User: What chemical problem does this site on a flowering-plant glutathione transferase pose for an antibody Fv?
Target: MALEVCSKAAAGAPDVLGDCPFTQRVLLTLEEKKVPYTMHLIDVDNKPQWFLDVNPEGKVPVIKIGERWVPDSDVITQIIEEKYPDPSLATPPESTSV
Starting Fv: VH: QVQLQESGPGLVKPSETLSLTCTVSGGSLISYNNTWGWIRQPPGKGLEWIGSIDYSGNTYYNPSLKSRVTISVDTSKNQFSLKMNSMTAADTAVYYCARGVLLPQSKRIRIISPALLYWGQGTLVTVSS VL: QSALTQPPSVSGAPGQRVAISCTGSSANSRLGIPDHWYQQLPRTAPKLLIYGGDKRPSGVPDRFSGSQSGTSASLVITGLQPEDEADYFCQSDNLIEDARVFGTGTKVTVL

The two are predicted to dock like this:
């Protein structure tokens, strides 16, 4: 099952991934665990209605896991760690930003 | 209006495969805000989710049934189907199809899931020799 | 095993208030917060009663209300009516197994 990730599009470039540290954390987590995903690039200045329907708060990132749409990068990374525990990415011993 | 109707046999012999079809009228099977599910209820007991299929064709199954359940969709007939292998007397139940819909919710809700807004009438399936 | 526990039965006289709890058996995040409630009148299909924790679909009277707290949800019926005699089921998901989970069900009896 491919996960679906809603990410910020670059300003004025709807097909280009924008700069969002919270989304980068989610994508890096998925890439390190080799979990397949597809991406929805969201124009945060003109949010599509379908995005607001699945995420009324209107923030990125959001991920579709099973039949649920889950916002919040901390919640998302916690769930991904539980679903795909190997390799473990939970708080490395030398993390400076905990 | 969206309407769902189950069709299939009411009697299945032990060890055989149950095959049910849900015909959907008044709406399309393909939309980001829809999911299509099968739920069963043994006589006098509670509801048990069997499985679902989403707008992308991804299937999700109850882990206790996963090894013997297949859900599929036929968009040309606006139908989705349940096959359940190796039926036993414990599988005697009313079988419902249902449509899950993402409904407008508060901005304070953090995790959004489809609600089963539309249900078929249900069809009793008896497993007996 | 994830489970959503509800009381097997509750009862009240017409006009009274009854409450139905729906509680996950696990304290961790494996279950989502219960977010949907269904009413099943005798010999009928279930009907969506509450969605998103506290919202009512069109046609559901405002004497039905829902709330969520932590890993639990509650359904309250005020002004209990004879026609409210039914089975009530909550629903959540197991986020790890991608599975829907129904509560054990509560029979409401109107005295």
């Amino acid at each position: 099952m491919a996960l679906e990730v809603c990410s910020k599009a670059a300003a004025g470039a709807p097909d280009v991934l924008g700069d969002c540290p919270f989304t980068q954390r989610v994508l890096l987590t998925l890439e390190e665990k080799k979990v397949p995903y597809t991406m929805h690039l969201i124009d945060v200045d003109n949010k599509p209605q379908w995005f607001l329907d699945v995420n009324p708060e209107g923030k990125v990132p959001v991920i579709k896991i099973g039949e649920r749409w889950v916002p919040d990068s901390d919640v998302i990374t916690q769930i991904i760690e539980e679903k795909y525990p190997d390799p473990s990415l939970a708080t490395p011993p030398e993390s400076t930003s905990v | 209006q969206v309407q769902l109707q189950e069709s299939g046999p009411g009697l299945v012999k032990p060890s055989e495969t149950l095959s049910l079809t849900c015909t959907v009228s008044g709406g399309s099977l393909i939309s980001y805000n829809n999911t299509w599910g099968w739920i069963r209820q043994p006589p006098g007991k509670g509801l048990e989710w069997i499985g679902s299929i989403d707008y992308s064709g991804n299937t999700y199954y109850n882990p206790s049934l996963k090894s013997r359940v297949t859900i599929s969709v036929d968009t040309s007939k606006n139908q989705f189907s349940l096959k359940m292998n190796s039926m036993t007397a414990a599988d005697t139940a009313v079988y419902y199809c249902a449509r899950g819909v993402l409904l407008p919710q508060s901005k304070r809700i953090r995790i959004i899931s489809p609600a089963l807004l539309y249900w078929g009438q249900g069809t009793l399936v008896t497993v007996s020799s | 095993q994830s489970a959503l526990t509800q009381p097997p039965s509750v009862s009240g006289a017409p006009g009274q208030r009854v409450a139905i709890s729906c509680t996950g058996s696990s304290a961790n995040s494996r279950l989502g917060i219960p977010d949907h409630w269904y009413q099943q009148l005798p010999r009928t299909a279930p009907k969506l009663l509450i969605y998103g924790g506290d919202k009512r679909p069109s046609g559901v009277p405002d004497r039905f209300s829902g709330s969520q707290s932590g890993t639990s949800a509650s359904l309250v019926i005020t002004g209990l009516q004879p026609e409210d005699e039914a089975d009530y089921f909550c629903q959540s998901d197991n986020l790890i197994e991608d599975a829907r989970v129904f509560g054990t069900g509560t029979k409401v009896t109107v005295l």

Expert: Acidic and basic groups lie side by side, as at Glu67 and Arg68, among nonpolar patches such as Trp50 and Val70. A binder must cover those patches while compensating any charge it removes from water. All structures and binding outcomes here are computed, not measured. Numbering is sequential along each chain; H: and L: mark the heavy and light chains, and unprefixed residues are the target's. The starting Fv is our first reference.

User: H:Tyr55 in CDR-H2 hydrogen-bonds to Glu4. What happens with H:Tyr55 to Met?

Expert: The mutation is predicted to be tolerated, and the reference stays. Methionine finds no lasting partner, which suggests the bond to Glu4 contributes little.

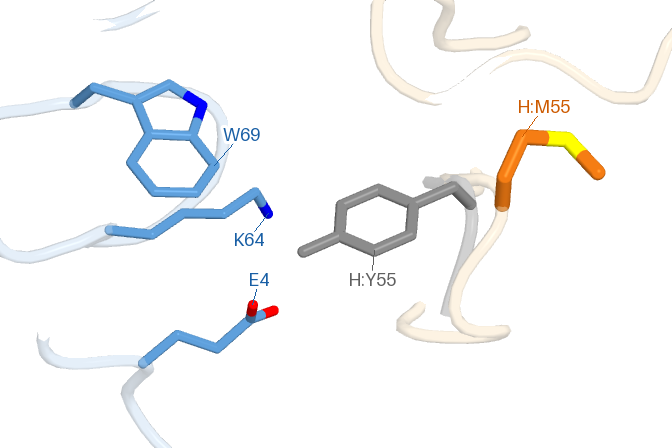
H:Tyr55 to Met is shown near Glu4, Lys64 and Trp69, with the old side chain gray, the new one orange and target residues blue. Only one of the repeated predictions is pictured each time, with dashes for its possible hydrogen bonds; the text goes by what most predictions agree on, which may be fewer bonds.

User: The next mutant combines H:Ser106 to Asn and H:Ile111 to Val in CDR-H3 with L:Leu95 to Ile and L:Asp98 to Tyr in CDR-L3. The serine grazes Pro56, the isoleucine rests on Arg68 and Val70, the leucine meets Arg68, and the aspartate touches Gly66 and pairs with Lys83.

Expert: The predicted effect is negative, so none is kept. H:Asn106 loses touch, H:Val111 adds a backbone hydrogen bond to Arg68, and L:Ile95 also reaches Ile79. L:Tyr98 lies against Ile65, Gly66 and Lys83 but cannot form the salt bridge. That loss is a plausible cause, though not isolated here.

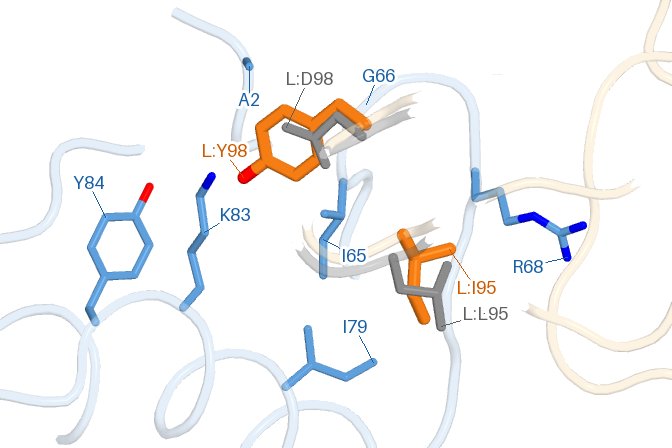
L:Asp98 to Tyr and L:Leu95 to Ile are shown with Gly66, Arg68, Ile79 and Lys83.

User: What about H:Lys107 to Pro with H:Ser113 to Thr, both in CDR-H3? The lysine leans on Pro56 and the serine on Arg68.

Expert: The pair is predicted to stabilize the complex and enters the reference. H:Pro107 only brushes Glu57, H:Thr113 stays against Arg68, and H:Tyr55 and H:Leu102 now reach Trp69, while contacts with Met1 fade. Proline and branched threonine both restrict the backbone, so they may steady the loop, but their shares cannot be separated.

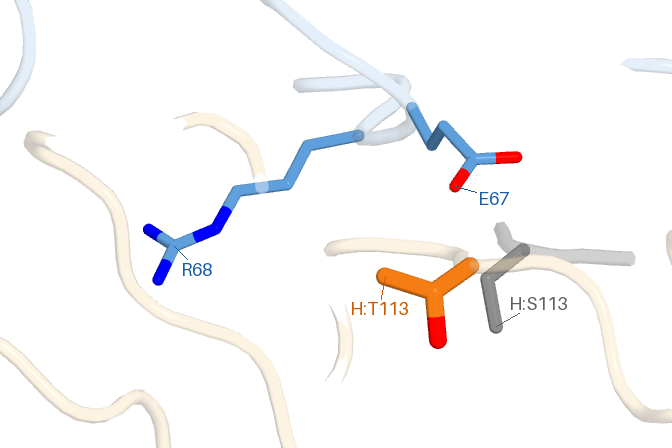
H:Ser113 to Thr is shown with Glu67 and Arg68.

User: H:Tyr32 in CDR-H1 sits against Trp50, and H:Pro107 skims Glu57. How do H:Tyr32 to Phe and H:Pro107 to Gly fare?

Expert: Together they are predicted to be harmful and are dropped. H:Phe32 touches both Trp50 and Trp69, and H:Gly107 still skims Glu57, but H:Tyr55 leaves Trp69. Glycine may loosen the loop, although the missing tyrosine hydroxyl could also matter.

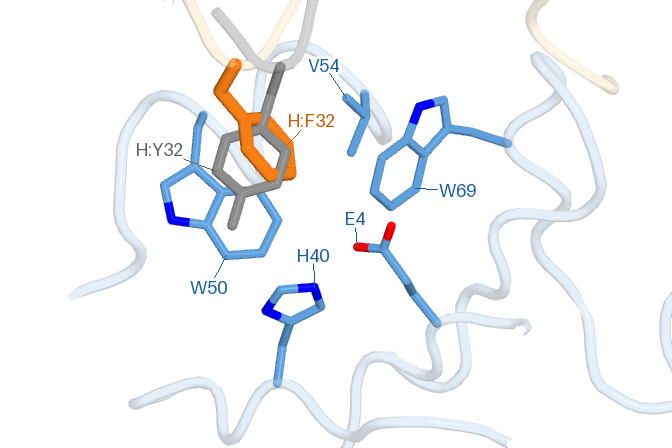
H:Tyr32 to Phe is shown with Trp50, Val54 and Trp69.

User: Now take H:Tyr32 to Arg, H:Ile112 to Arg, L:Gly32 to Lys and L:Leu95 to Ile. The tyrosine contacts Trp50, and H:Ile112 in CDR-H3 bonds to Trp69 backbone to backbone. The CDR-L1 glycine grazes Arg68, while the leucine touches Arg68, Ile79 and Lys83, with a backbone bond to Lys83.

Expert: This set is predicted to be advantageous and becomes the reference. H:Arg112 keeps the backbone bond, lies along Pro71 and forms a salt bridge with Glu57, as H:Arg110 does with Asp72. H:Arg32 stays on Trp50, L:Lys32 has no stable partner, and L:Ile95 makes backbone bonds to Arg68 and Lys83. Positive charge probably suits the acidic loops around Glu57 and Asp72, though no single mutation can take the credit.

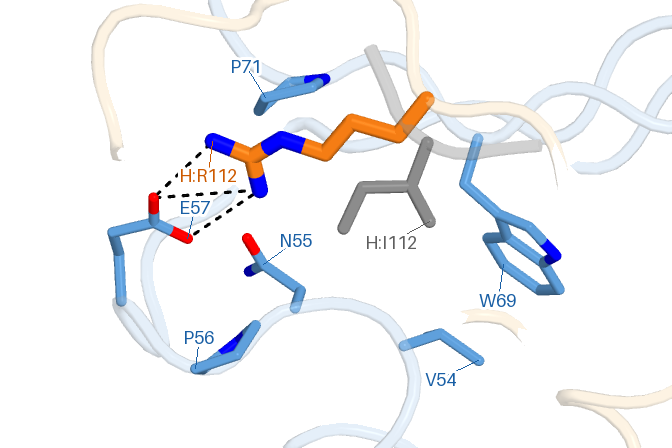
H:Ile112 to Arg is shown with Pro56, Glu57, Trp69 and Pro71.

User: In CDR-L3, L:Asp93 forms a salt bridge with Arg68, and L:Ile95 holds Arg68 and Lys83. What do L:Asp93 to Trp and L:Ile95 to Tyr do?

Expert: They are predicted to destabilize the complex, so the reference stands. L:Trp93 meets Glu67 instead, and L:Tyr95 touches only Arg68, without the backbone bonds. The rings seem a poor exchange for polar interactions with these basic residues.

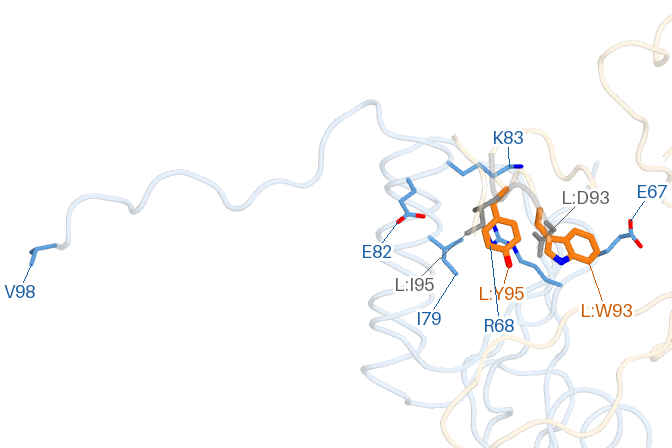
L:Asp93 to Trp and L:Ile95 to Tyr are shown with Glu67, Arg68 and Lys83.

User: H:Tyr60 in CDR-H2 covers Gly66 and Glu67, and hydrogen-bonds to Lys64 and the Gly66 backbone. What about H:Tyr60 to Leu?

Expert: That is predicted to be damaging and is not kept. Leucine still covers Gly66 and Glu67, but its side chain cannot hydrogen-bond, and H:Ser52 also loses its bond to Glu67. Nonpolar contact alone appears insufficient at this polar turn.

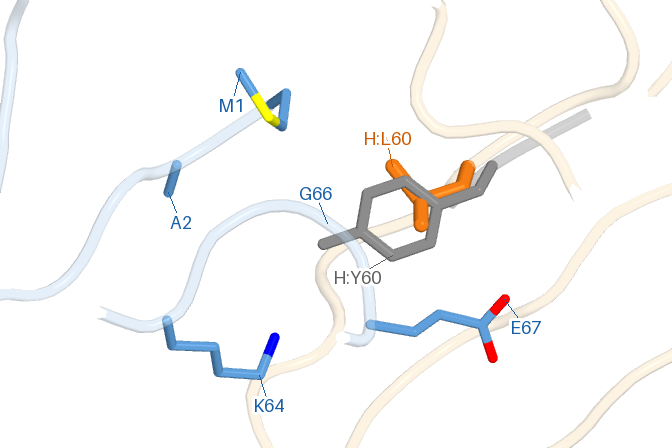
H:Tyr60 to Leu is shown with Lys64, Gly66 and Glu67.

User: L:Arg30 in CDR-L1 makes a salt bridge with Glu82. What follows from L:Arg30 to Glu?

Expert: The predicted effect is neutral, leaving the reference unchanged. The glutamate does not engage the target. The original pair probably lies at the rim, where water weakens attraction and a like charge can turn away.

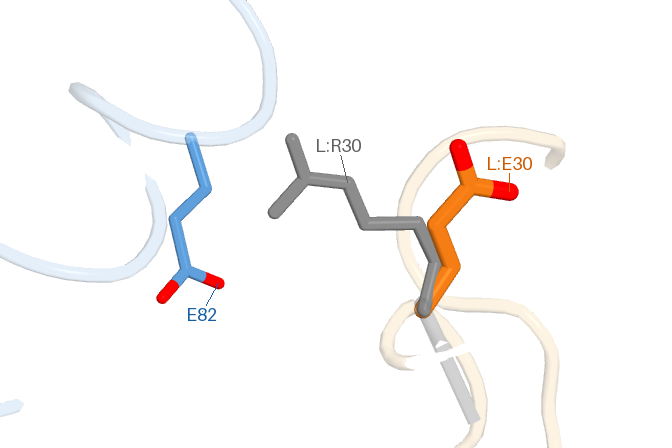
L:Arg30 to Glu is shown with Glu82.

User: H:Tyr55 now touches Glu4 and Lys64, still hydrogen-bonding to Glu4. How does H:Tyr55 to Leu compare?

Expert: It is predicted to be harmless but brings no gain, so tyrosine remains. Like methionine, leucine makes no persistent contact, which again suggests this position carries little.

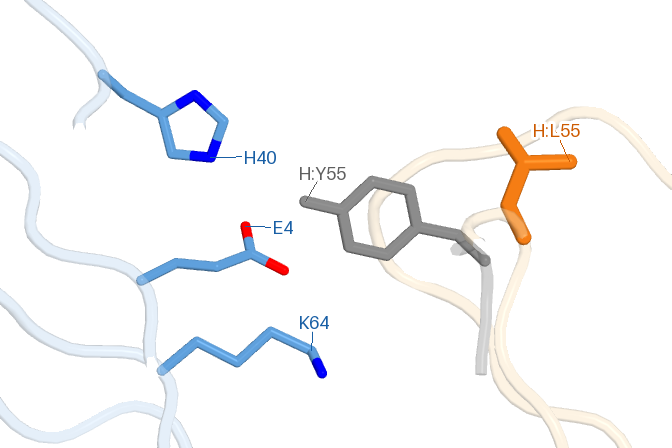
H:Tyr55 to Leu is shown with Glu4, His40 and Lys64.

User: H:Thr35 in CDR-H1 sits against Glu67 and hydrogen-bonds to it. And H:Thr35 to Lys?

Expert: The predicted effect is strongly negative, and threonine stays. Lysine forms no salt bridge and only skirts Lys64, Glu67 and Trp69, while contacts elsewhere loosen. It is probably too long for this spot and may be repelled by Lys64. An opposite charge needs suitable geometry to help.

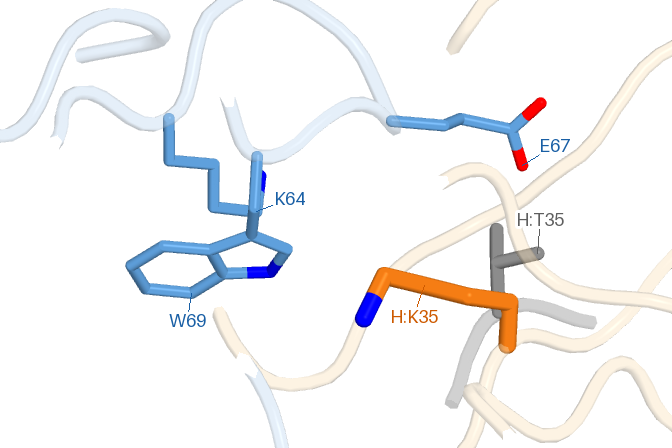
H:Thr35 to Lys is shown with Lys64, Glu67 and Trp69.

User: Consider H:Arg32 to Lys, H:Tyr55 to His, H:Arg112 to Val and L:Arg100 to Phe. The old residues respectively contact Trp50, bond to Glu4, pair with Glu57 and, from CDR-L3, pair with Glu67.

Expert: The combination is predicted to be harmful and is set aside. H:Lys32 keeps Trp50, H:His55 touches only Lys64, and H:Val112 retains the backbone bond to Trp69. L:Phe100 lies against Glu67 without balancing its charge. Losing the salt bridges to Glu57 and Glu67 may explain the decline, but neither loss is tested alone.

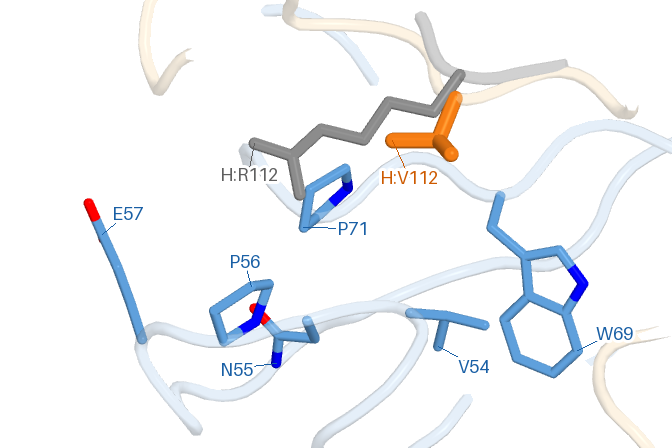
H:Arg112 to Val is shown with Glu57, Trp69 and Pro71.

User: L:Asp35 in CDR-L1 pairs with Arg68 in the starting design, but has no regular partner in the reference. What does L:Asp35 to Val do?

Expert: It is predicted to be helpful and joins the reference. Valine makes no lasting target contact either, so direct contacts do not explain the gain. CDR-H3 shifts, with H:Arg110 pairing with Glu57, H:Ile111 reaching Val75 and H:Arg112 moving from Pro71 to Pro56. Removing an unpaired charge may let the loops settle.

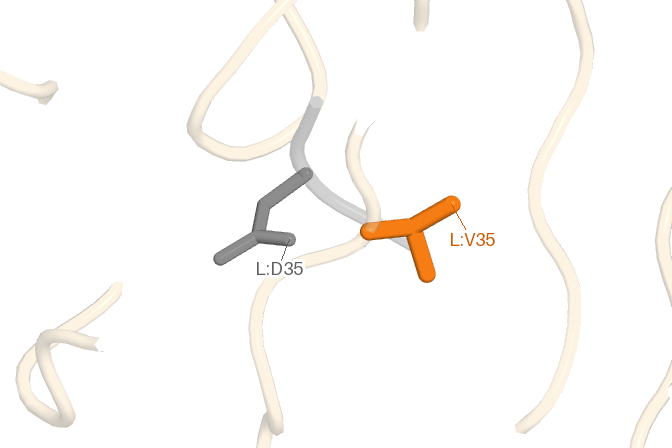
L:Asp35 to Val is shown with no target residue close enough to draw.

User: L:Asp98 touches Gly66 and now forms salt bridges with Arg68 and Lys83. What about L:Asp98 to Lys?

Expert: This is predicted to destabilize the complex severely, and aspartate stays. The mutant has no reliable modelled binding arrangement, so its contacts cannot be described. Lysine presumably replaces attraction with repulsion between basic neighbours. The earlier mutant with tyrosine here also fits a need for negative charge.

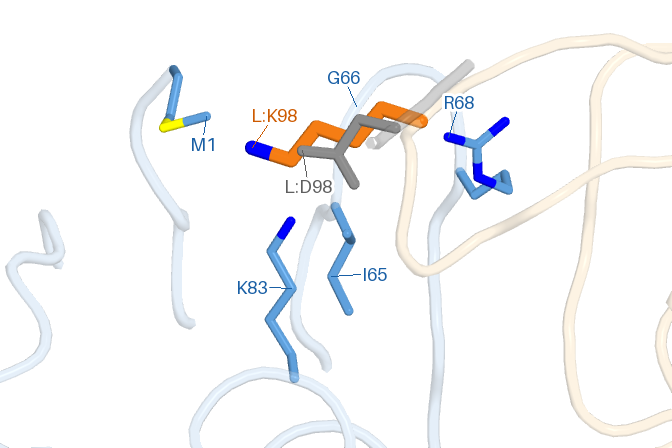
L:Asp98 to Lys is shown with Gly66, Arg68 and Lys83.

User: Another mutant has H:Arg32 to Trp, H:Asp54 to Thr, H:Ile111 to Tyr and L:Arg30 to Asn. H:Arg32 contacts Trp50, and H:Asp54 in CDR-H2 pairs with Lys64 while lying near Glu4. H:Ile111 covers Arg68, Val70 and Val75, and L:Arg30 now just brushes Gln78.

Expert: The predicted effect is negative, so the reference holds. H:Trp32 adds His40 and Trp69, H:Tyr111 adds Ile79, and L:Asn30 is out of contact. H:Thr54 touches Lys64 without the salt bridge, and H:Thr113 leaves Arg68. The broader aromatic contacts may fail to repay the lost charge pair, or the rings may displace their neighbours.

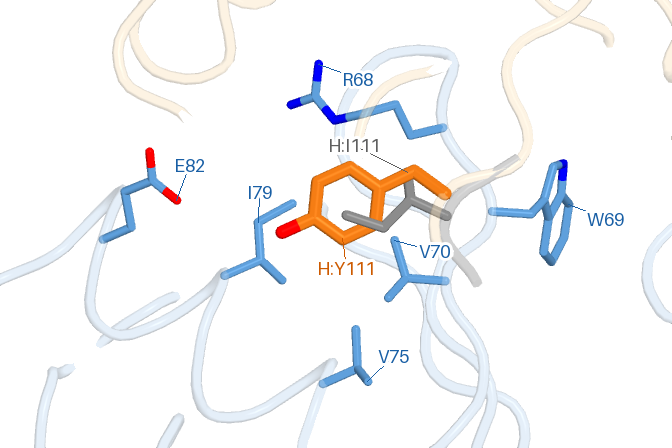
H:Ile111 to Tyr is shown with Arg68, Val70, Val75 and Ile79.

User: What of H:Leu102 to Gly, H:Arg112 to Ile, L:Lys32 to Ile and L:Ile95 to Leu? H:Leu102 in CDR-H3 covers Val54 and Trp69, while H:Arg112 touches Pro56 and bonds to the Val54 and Trp69 backbones. L:Lys32 is free, and L:Ile95 meets Ile79, Glu82 and Lys83.

Expert: These are predicted to be damaging together and are not adopted. H:Gly102 merely grazes Asp53, and H:Ile112 keeps only the Trp69 backbone bond. L:Ile32 remains free, and L:Leu95 retains Ile79, Glu82 and a backbone bond to Lys83. Uncovering Val54 and Trp69 is a plausible cost, as is losing the arginine's reach.

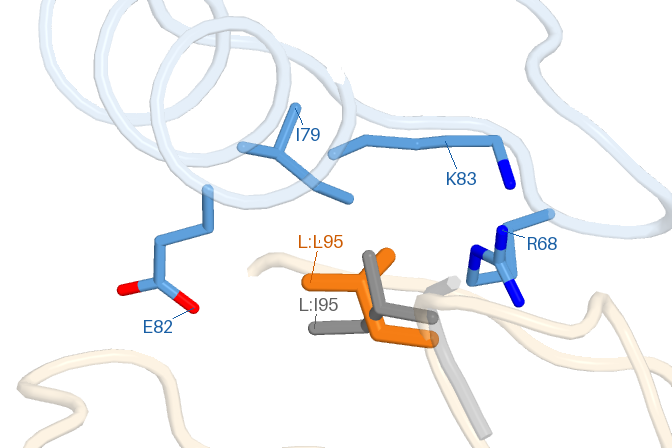
L:Ile95 to Leu is shown with Ile79, Glu82 and Lys83.

User: Which design comes out best?

Expert: The reference that gains L:Val35 does, and it is predicted to bind far better than the start. It also carries H:Arg32, H:Pro107, H:Arg112, H:Thr113, L:Lys32 and L:Ile95, and its interface is modelled with confidence.
Final Fv: VH: QVQLQESGPGLVKPSETLSLTCTVSGGSLISRNNTWGWIRQPPGKGLEWIGSIDYSGNTYYNPSLKSRVTISVDTSKNQFSLKMNSMTAADTAVYYCARGVLLPQSPRIRIRTPALLYWGQGTLVTVSS VL: QSALTQPPSVSGAPGQRVAISCTGSSANSRLKIPVHWYQQLPRTAPKLLIYGGDKRPSGVPDRFSGSQSGTSASLVITGLQPEDEADYFCQSDNIIEDARVFGTGTKVTVL

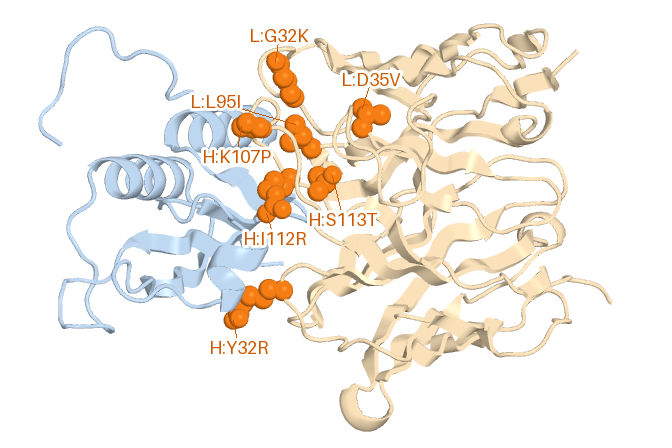
The whole final complex is shown with the target pale blue, the binder pale orange and side chains that differ from the start as orange spheres.

User: So what does this target want from a binder?

Expert: The predictions favor precise polar partners around the stretch from Lys64 to Trp69. Single mutations give the clearest evidence, supporting an acid at L:98 between Arg68 and Lys83, a small hydrogen-bonding residue at H:35 for Glu67, and tyrosine at H:60 for Lys64 and Gly66. They also favor valine over the unpaired aspartate at L:35, whereas H:55 and L:30 appear permissive.

Combined mutations suggest, less firmly, keeping the acids at H:54 and L:93, the arginines at L:100 and H:112, and a restrained CDR-H3 with proline at H:107. Aliphatic side chains at H:102, H:111 and L:95 cover the nonpolar patches. The predictions disfavor lysine at L:98 or H:35, and trading central salt bridges or hydrogen bonds for nonpolar bulk.